The target is a bacterial DUF2200 domain-containing protein: MNQDDKMAQLTFATVYPLYVAKLARKNRSQAELDQVIQWLTGYSPAEIAAMKINPELTLESFFDQAPQMNPNRSLITGSICGVKVQKIQDPLVQNVRYLDKLVDNLYKGKSIEKVLFK

The starting antibody Fv, with each chain numbered sequentially and its residues prefixed H: (heavy) or L: (light) to set them apart from the target's: VH: EVQLVQSGAEVKKPGESLKISCKGSGYTSTFQQIGWVRQMPGKGLEWMGIINIDRGLLRYSPSFQGQVTISADKSITTAYLQWSSLKASDTAMYYCARFRRYSNPLELYWGQGTLVTVSS VL: DIVMTQTPLSSPVTLGQPASISCRSSQSLYENLGNYMLSWLQQRPGQPPRLLIYKASNRYSGVPDRFSGSGAGTDFTLKISRVEAEDVGVYYCMQYVQHPFTFGGGTKVEIK

Predicted complex (target, then binder):
């Protein structure tokens, strides 16, 4: 199983608290994380609340069921984990890395308005 | 090989309840998203809703919200479509489909269909 | 919801001649990386639908090469280069870029 397949099998309930902890180190809020997720995927706050505690919801299922992936996510550029997100060829892996990059931008101090491409 | 086997044809009267099933097998991954598609006599295809059997979100198409209930039993890899009170306008062919949006090649597999006839 | 409009409604075709089916969407079907999340399905009389084309232009395994898909944005085309008797049926486009997924109204291909 290659690294991309392993990433798709991670659960949302596993990665969500890791994002919260990462952002907390820089005094960024869970509310800002939820805004990023809502912008990227179209999920409602109620849906995020249910999904973050579902131990069987894989990242693949999470993105597959997204109401509408934001078309402006293609404006997200730069590197995460040594990979340029705009160069990723697998759409599922790219969507995962888009989320990673948005969270990393919050962590690095960008305002929520600058992280979200409206 | 992926197979979706649906329950048999049904002849019902208005007001009766009904639950039809779609059992999947042969998957190469644990991802199991099943949708239901209606085809009224002589008409096109309509997505009714989609359920993720691995306890993902259930999503109805707007015109079917509140009209039917979609459910699943993960232990037997089976999805269900049910009506509490059938109408004559529910007469249609109902397909289940396994769909995996980000697969390459696209995984879209169809059951054989269940004909539901509702007449007085 | 994304509205999918197919033309023509019916396409009678002489055996061995080409057929062309158009599908137009109310919004772009673009996902990312140049991918348009548009599939083409074939439904032969009395049978369930069958996947022909995915991502607008990718032919599914086992589908004859006389079937080809093209298009981008909101305008997509399915072509059958030389229609055979087994190609009789109804053809549907389907978008899978956003929920709820939606179908076109269908195009009946028949021999005449």
């Amino acid at each position: 199983m290659n690294q991309d397949d392993k990433m798709a099998q991670l659960t949302f309930a596993t990665v969500y608290p890791l994002y919260v902890a990462k952002l907390a180190r820089k005094n960024r809020s869970q509310a800002e994380l939820d805004q990023v997720i809502q912008w990227l995927t179209g999920y409602s706050p109620a849906e995020i609340a249910a999904m973050k505690i579902n131990p069987e919801l894989t990242l693949e299922s999470f993105f597959d069921q997204a109401p509408q992936m934001n078309p402006n996510r293609s404006l997200i550029t730069g590197s995460i984990c040594g990979v340029k997100v705009q160069k990723i060829q697998d759409p599922l892996v790219q969507n995962v890395r888009y989320l990673d990059k948005l969270v990393d931008n919050l962590y690095k101090g960008k305002s929520i308005e600058k992280v979200l491409f409206k | 090989e992926v197979q979706l086997v649906q329950s048999g044809a049904e002849v019902k009267k208005p007001g009766e309840s009904l639950k039809i099933s779609c059992k999947g097998s042969g998957y190469t991954s644990t991802f199991q998203q099943i949708g239901w598609v209606r085809q009224m006599p002589g008409k096109g295809l309509e997505w009714m809703g989609i359920i993720n059997i691995d306890r993902g979100l259930l999503r109805y198409s707007p015109s079917f919200q509140g009209q039917v209930t979609i459910s699943a039993d993960k232990s037997i890899t089976t999805a269900y479509l049910q009506w509490s009170s059938l109408k004559a306008s529910d007469t249609a062919m109902y397909y289940c489909a396994r769909f995996r949006r980000y697969s390459n090649p696209l995984e879209l597999y169809w059951g054989q269909g269940t004909l539901v006839t509702v007449s007085s | 919801d994304i509205v999918m409009t197919q033309t023509p409604l019916s396409s009678p075709v002489t055996l061995g001649q080409p057929a062309s089916i158009s599908c137009r969407s109310s919004q772009s079907l673009y996902e990312n990386l140049g991918n348009y999340m548009l599939s083409w399905l074939q439904q032969r009389p009395g049978q369930p639908p069958r996947l022909l084309i995915y991502k607008a232009s990718n032919r599914y395994s086992g589908v004859p090469d006389r079937f080809s898909g093209s298009g981008a944005g909101t305008d997509f085309t399915l072509k059958i280069s030389r229609v055979e008797a087994e190609d009789v049926g109804v053809y549907y486009c389907m978008q899978y870029v956003q929920h709820p997924f939606t179908f076109g109204g269908g195009t009946k291909v028949e021999i005449k």

Every structure and binding outcome here comes from computation rather than experiment.

Problem: L:H99 lies against the target's Q65 and P67 and hydrogen-bonds to the backbone of D64 and P67. What does the swap L:H99Y do?

Solution: Computed binding holds level, so the starting design remains the parent, the best so far. Tyrosine keeps these contacts and also touches A66, suggesting room for a larger ring but little reward.

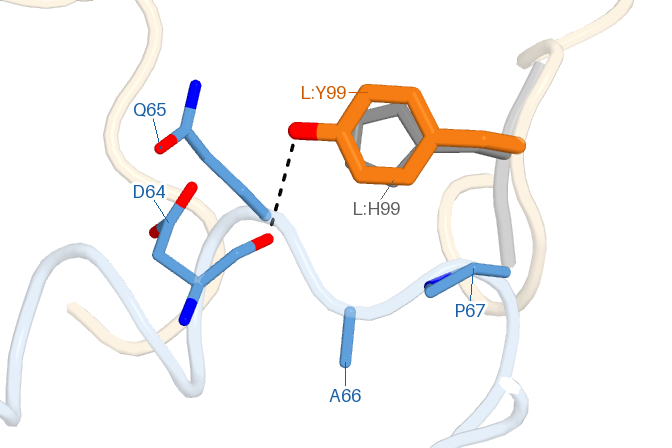
L:H99Y beside D64, Q65, A66 and P67, with the old side chain gray, the new one orange and target residues blue. Dashes in these pictures mark polar contacts in a single prediction; the text follows the consensus of the predictions, so the two can differ.

Problem: H:R55 rests on E56 and forms a salt bridge with it, while its backbone hydrogen-bonds to N54. How does H:R55T fare?

Solution: Computed binding goes up sharply, and this candidate becomes the parent. Threonine loses the salt bridge but keeps the backbone bond and nestles against N54, E56 and L57. Nearby, H:L57 trades contacts with Y43 and Q65 for the target's L57. A short side chain probably fits this target loop better than long arginine.

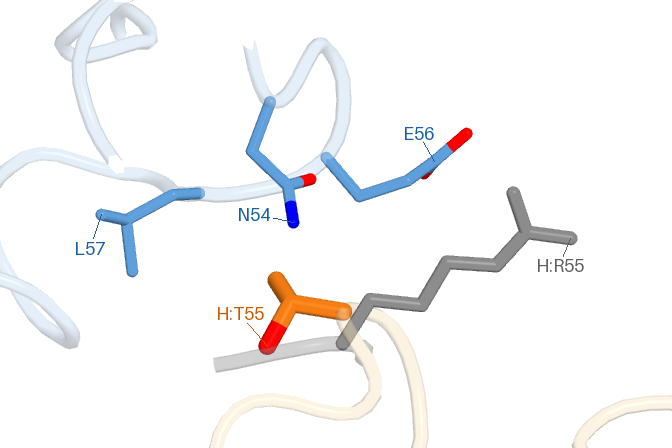
H:R55T beside N54, E56 and L57.

Problem: L:N32 touches R73 and hydrogen-bonds to Q94. What follows from shortening it with L:N32S?

Solution: The candidate ties with the parent, which stays. Serine only grazes R73 and P91, so the bond to Q94 appears dispensable.

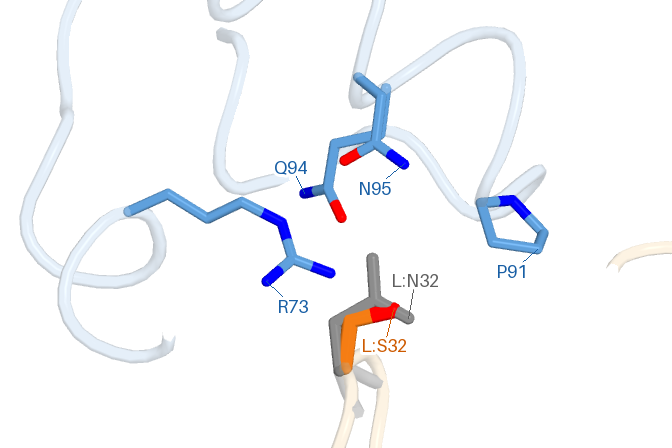
L:N32S with R73, P91, Q94 and N95.

Problem: H:L57 contacts the target's L57, while H:R101 lies against D64 and hydrogen-bonds to both D64 and A66. What happens with H:L57E and H:R101Y together?

Solution: The candidate is far inferior by the score and is dropped. It cannot be placed reliably on the target, so its contacts are unknown. A charge at a hydrophobic contact could be costly, as could removing arginine beside acidic D64, but neither swap is tested alone.

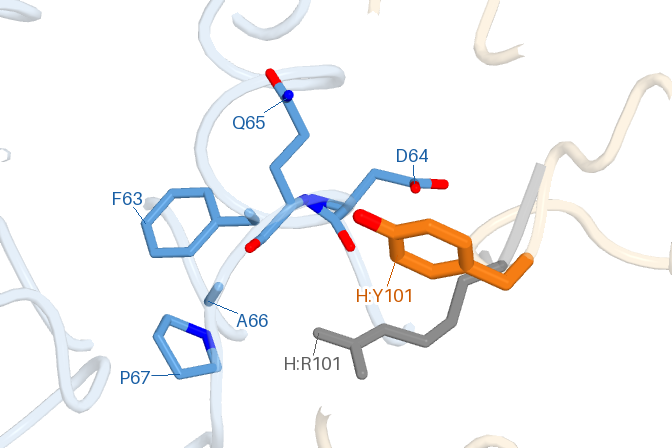
H:R101Y near D64, Q65 and A66, with the candidate overlaid on the parent's pose.

Problem: H:F31 touches E60, S61 and D64 in the starting design but has no consistent partner in the parent. What comes of H:F31N?

Solution: This candidate is superior by the score and takes over as parent. Asparagine hydrogen-bonds to S61 and the backbone of E56. Elsewhere, H:R59 gains a bond to the Q65 backbone and H:Y102 reaches M69, while H:Q33 loses its bond to D64. A small amide likely suits this polar surface better than a ring with no hydrogen-bonding groups.

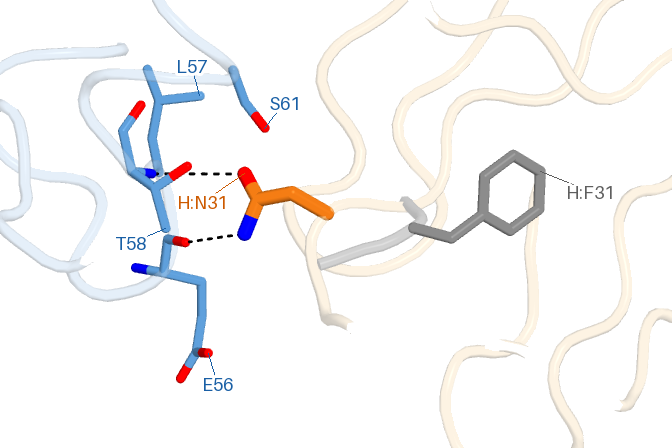
H:F31N near E56, L57, T58 and S61, with the earlier binder overlaid on the candidate's pose.

Problem: H:T55 sits against N54, E56 and L57, with a backbone bond to N54. Does adding a charge through H:T55D matter?

Solution: Computed binding barely moves, and threonine stays. Aspartate keeps the backbone bond, touches E56 and L57, and bonds to S61, while H:N31 shifts its bonds from E56 and S61 to E60 and D64. The gains and losses may cancel.

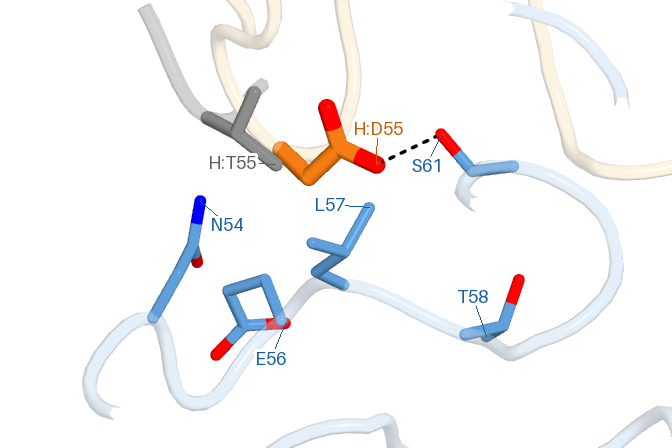
H:T55D with N54, E56, L57 and S61.

Problem: What if H:T55S instead removes a methyl group from that threonine beside N54, E56 and L57?

Solution: The result is another tie, leaving the parent in place. Serine retains the N54 bond and the contacts with E56 and L57, so the methyl seems unnecessary.

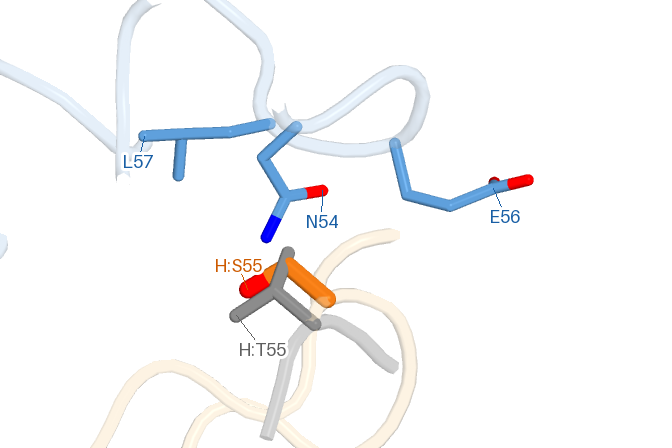
H:T55S beside N54, E56 and L57.

Problem: H:N52 touches and hydrogen-bonds to Q65, and L:H99 rests on P67, the two joined by a backbone bond. How does H:N52Y with L:H99V compare?

Solution: Computed binding goes down steeply, and neither swap is kept. Valine preserves both P67 interactions, whereas tyrosine touches Q65 without bonding to it. The bonds from H:T55 to N54 and from H:N31 to E56 also vanish. The bulky tyrosine may displace the heavy-chain loops, although valine could share the blame.

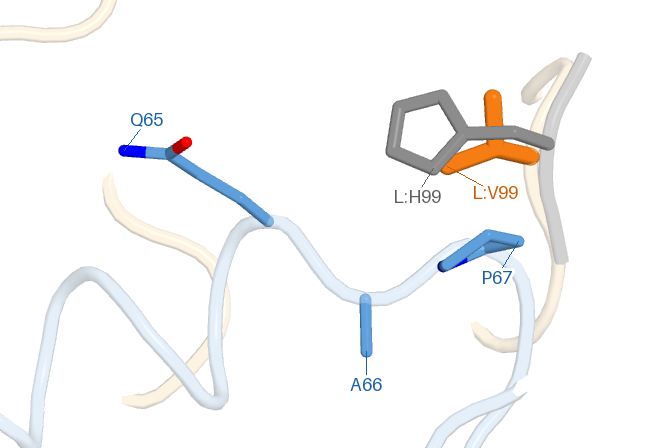
L:H99V beside Q65, A66 and P67.

Problem: With H:T55 against N54, E56 and L57, and L:H99 on P67, what does pairing H:T55S with L:H99Q do?

Solution: By the score, little separates this candidate from the parent, which is retained. Serine behaves as before, and glutamine holds P67 while adding a bond to the Q65 backbone. Both positions bond through their own backbones, which may explain their tolerance.

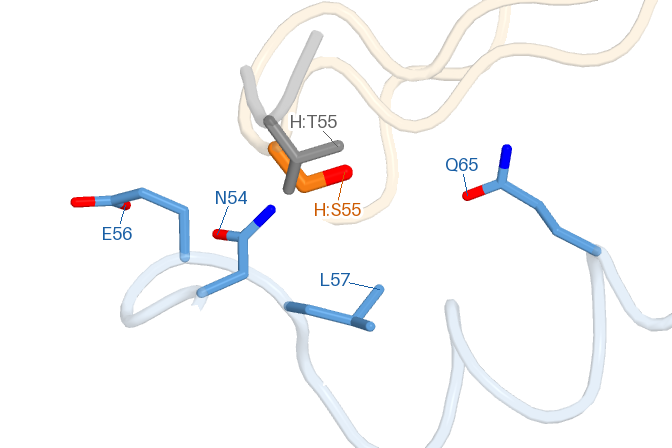
H:T55S with N54, E56, L57 and Q65.

Problem: H:D54 only brushes E56, and L:N35 makes no lasting contact with the target. What is the effect of H:D54V plus L:N35I?

Solution: Computed binding goes up, and both swaps enter the parent. Valine settles against E56 and isoleucine against P91, while H:N31 switches its bonds to E60 and D64 and H:Q33 bonds to D64 again. Removing a negative charge near E56 and covering the nonpolar proline ring are both plausible benefits, but their contributions cannot be separated.

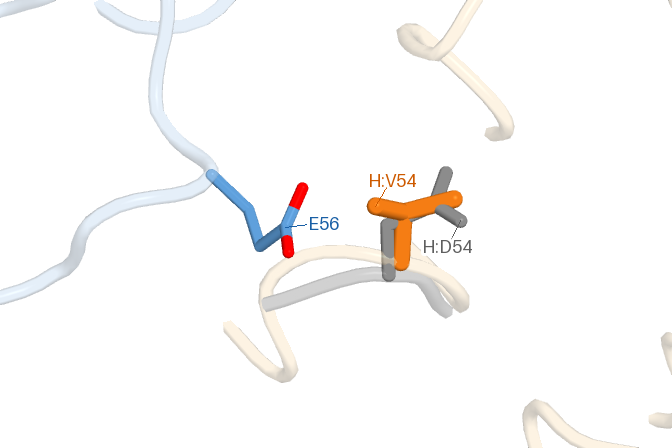
H:D54V beside E56.

Problem: L:N32 now lies against P91 and Q94 and hydrogen-bonds to Q94 and the Q89 backbone. How does L:N32S fare in this setting?

Solution: Computed binding is essentially unchanged, and asparagine stays. Serine merely skims Q89, P91 and Q94, and L:L33 loses touch with Q89. The contacts do not explain why these losses cost so little.

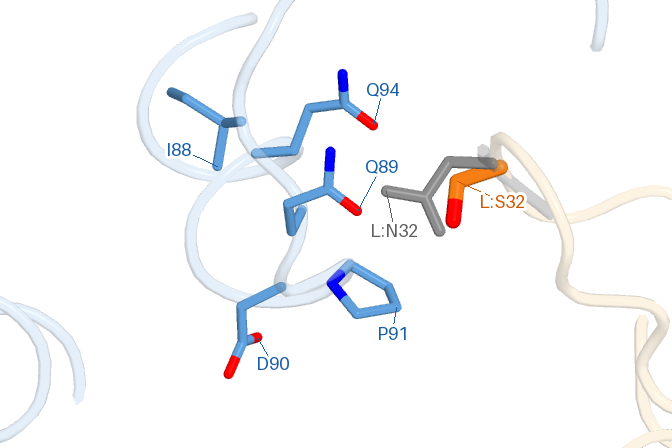
L:N32S with Q89, P91 and Q94.

Problem: H:Y102 sits among F63, D64, P91 and L92 and hydrogen-bonds to N95. What does the larger ring of H:Y102W bring?

Solution: The candidate is inferior by the score, so tyrosine remains. Tryptophan keeps those four neighbors, adds M69 and bonds to the F63 backbone, but loses the N95 bond. The salt bridge from H:R101 to D64 and the bond from L:N32 to Q89 also disappear. The extra bulk probably unsettles the surrounding polar contacts.

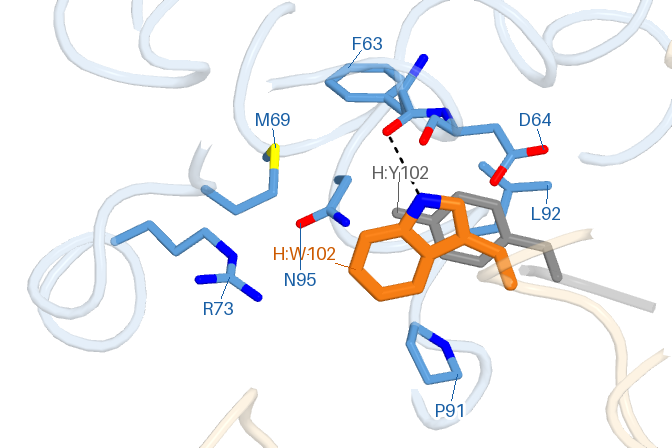
H:Y102W among F63, D64, M69, P91, L92 and N95.

Problem: L:L33 leans on Q89, and L:H99 holds P67 by packing and a backbone bond. Where do L:L33D and L:H99Q together rank?

Solution: They come out about level with the parent and are not carried forward. Aspartate still touches Q89, and glutamine again adds a bond to the Q65 backbone, while L:I35 leaves P91. The Q89 contact apparently does not require a hydrophobic partner.

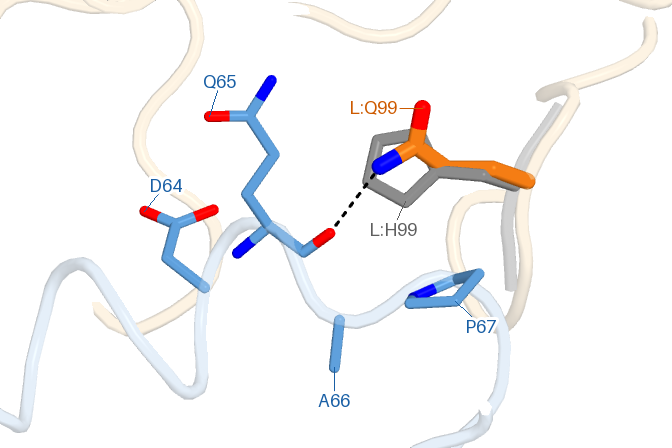
L:H99Q beside D64, Q65, A66 and P67.

Problem: H:T55 now touches E56 and L57 and keeps its backbone bond to N54. What happens when H:T55V replaces its hydroxyl with a methyl?

Solution: No real change in computed binding follows, and the parent stands. Valine retains the N54 bond and the L57 contact, though not the one with E56. Alongside serine and aspartate, it suggests that compactness matters more here than polarity.

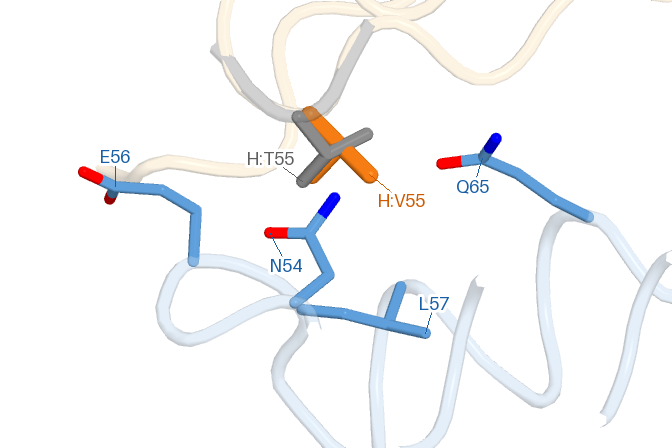
H:T55V with N54, E56, L57 and Q65.

Problem: L:L33 has Q89 as its only partner. What does an amide do there, through L:L33N?

Solution: The candidate is on a par with the parent, so leucine stays. Asparagine still touches Q89 and adds bonds to the backbone of I88 and Q89, but L:I35 loses P91. The new bonds may only offset the lost packing and the cost of shedding water.

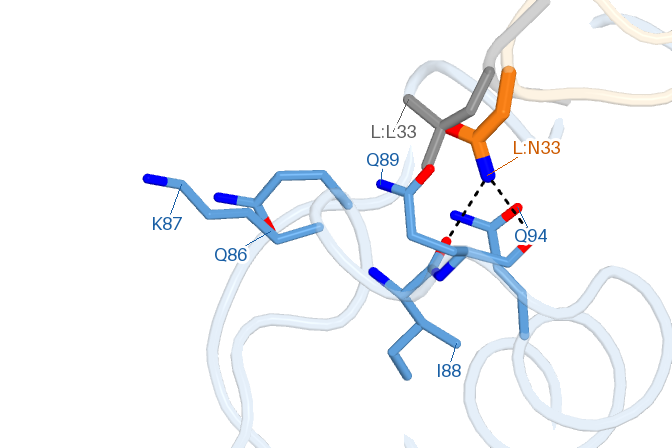
L:L33N near I88, Q89 and Q94.

The best design overall carries H:R55T, H:F31N, H:D54V and L:N35I. It has a confidently predicted interface and is far superior to the start by the score.

Its sequence is: VH: EVQLVQSGAEVKKPGESLKISCKGSGYTSTNQQIGWVRQMPGKGLEWMGIINIVTGLLRYSPSFQGQVTISADKSITTAYLQWSSLKASDTAMYYCARFRRYSNPLELYWGQGTLVTVSS VL: DIVMTQTPLSSPVTLGQPASISCRSSQSLYENLGIYMLSWLQQRPGQPPRLLIYKASNRYSGVPDRFSGSGAGTDFTLKISRVEAEDVGVYYCMQYVQHPFTFGGGTKVEIK

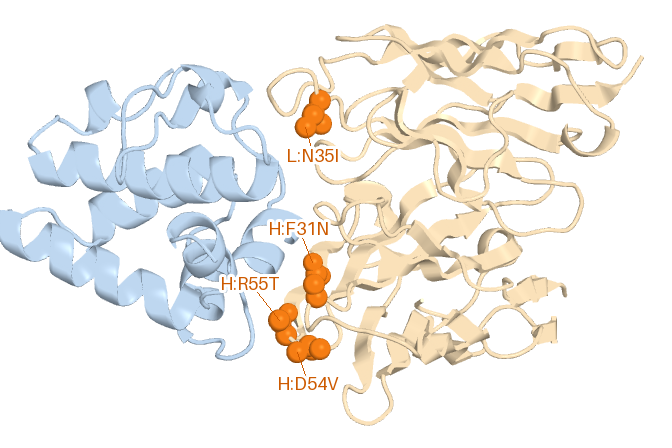
The final complex, with the target pale blue, the binder pale orange and side chains that differ from the start as orange spheres.

The predictions favor a binder that meets this target's acidic residues with positive charges: H:R59 at E47, H:K74 at E56, H:R100 at E60 and H:R101 at D64, though no swap tests any of these alone. Charge pairing is not everything, since H:55 does best with a compact residue that reaches L57 while its backbone holds N54. At H:31, a small hydrogen-bonding side chain suits E60, S61 and D64. Nonpolar H:V54 and L:I35 are favored as a pair, against E56 and P91, and tyrosine at H:102 combines packing on F63, P91 and L92 with a bond to N95.

L:32 and L:33 tolerate the small polar residues tried, and L:99 accepts histidine, tyrosine or glutamine, with extra hydrogen bonds bringing no clear gain. The predictions argue against bulk in the form of arginine at H:55, phenylalanine at H:31 or tryptophan at H:102, and strongly against combining H:L57E with H:R101Y or H:N52Y with L:H99V.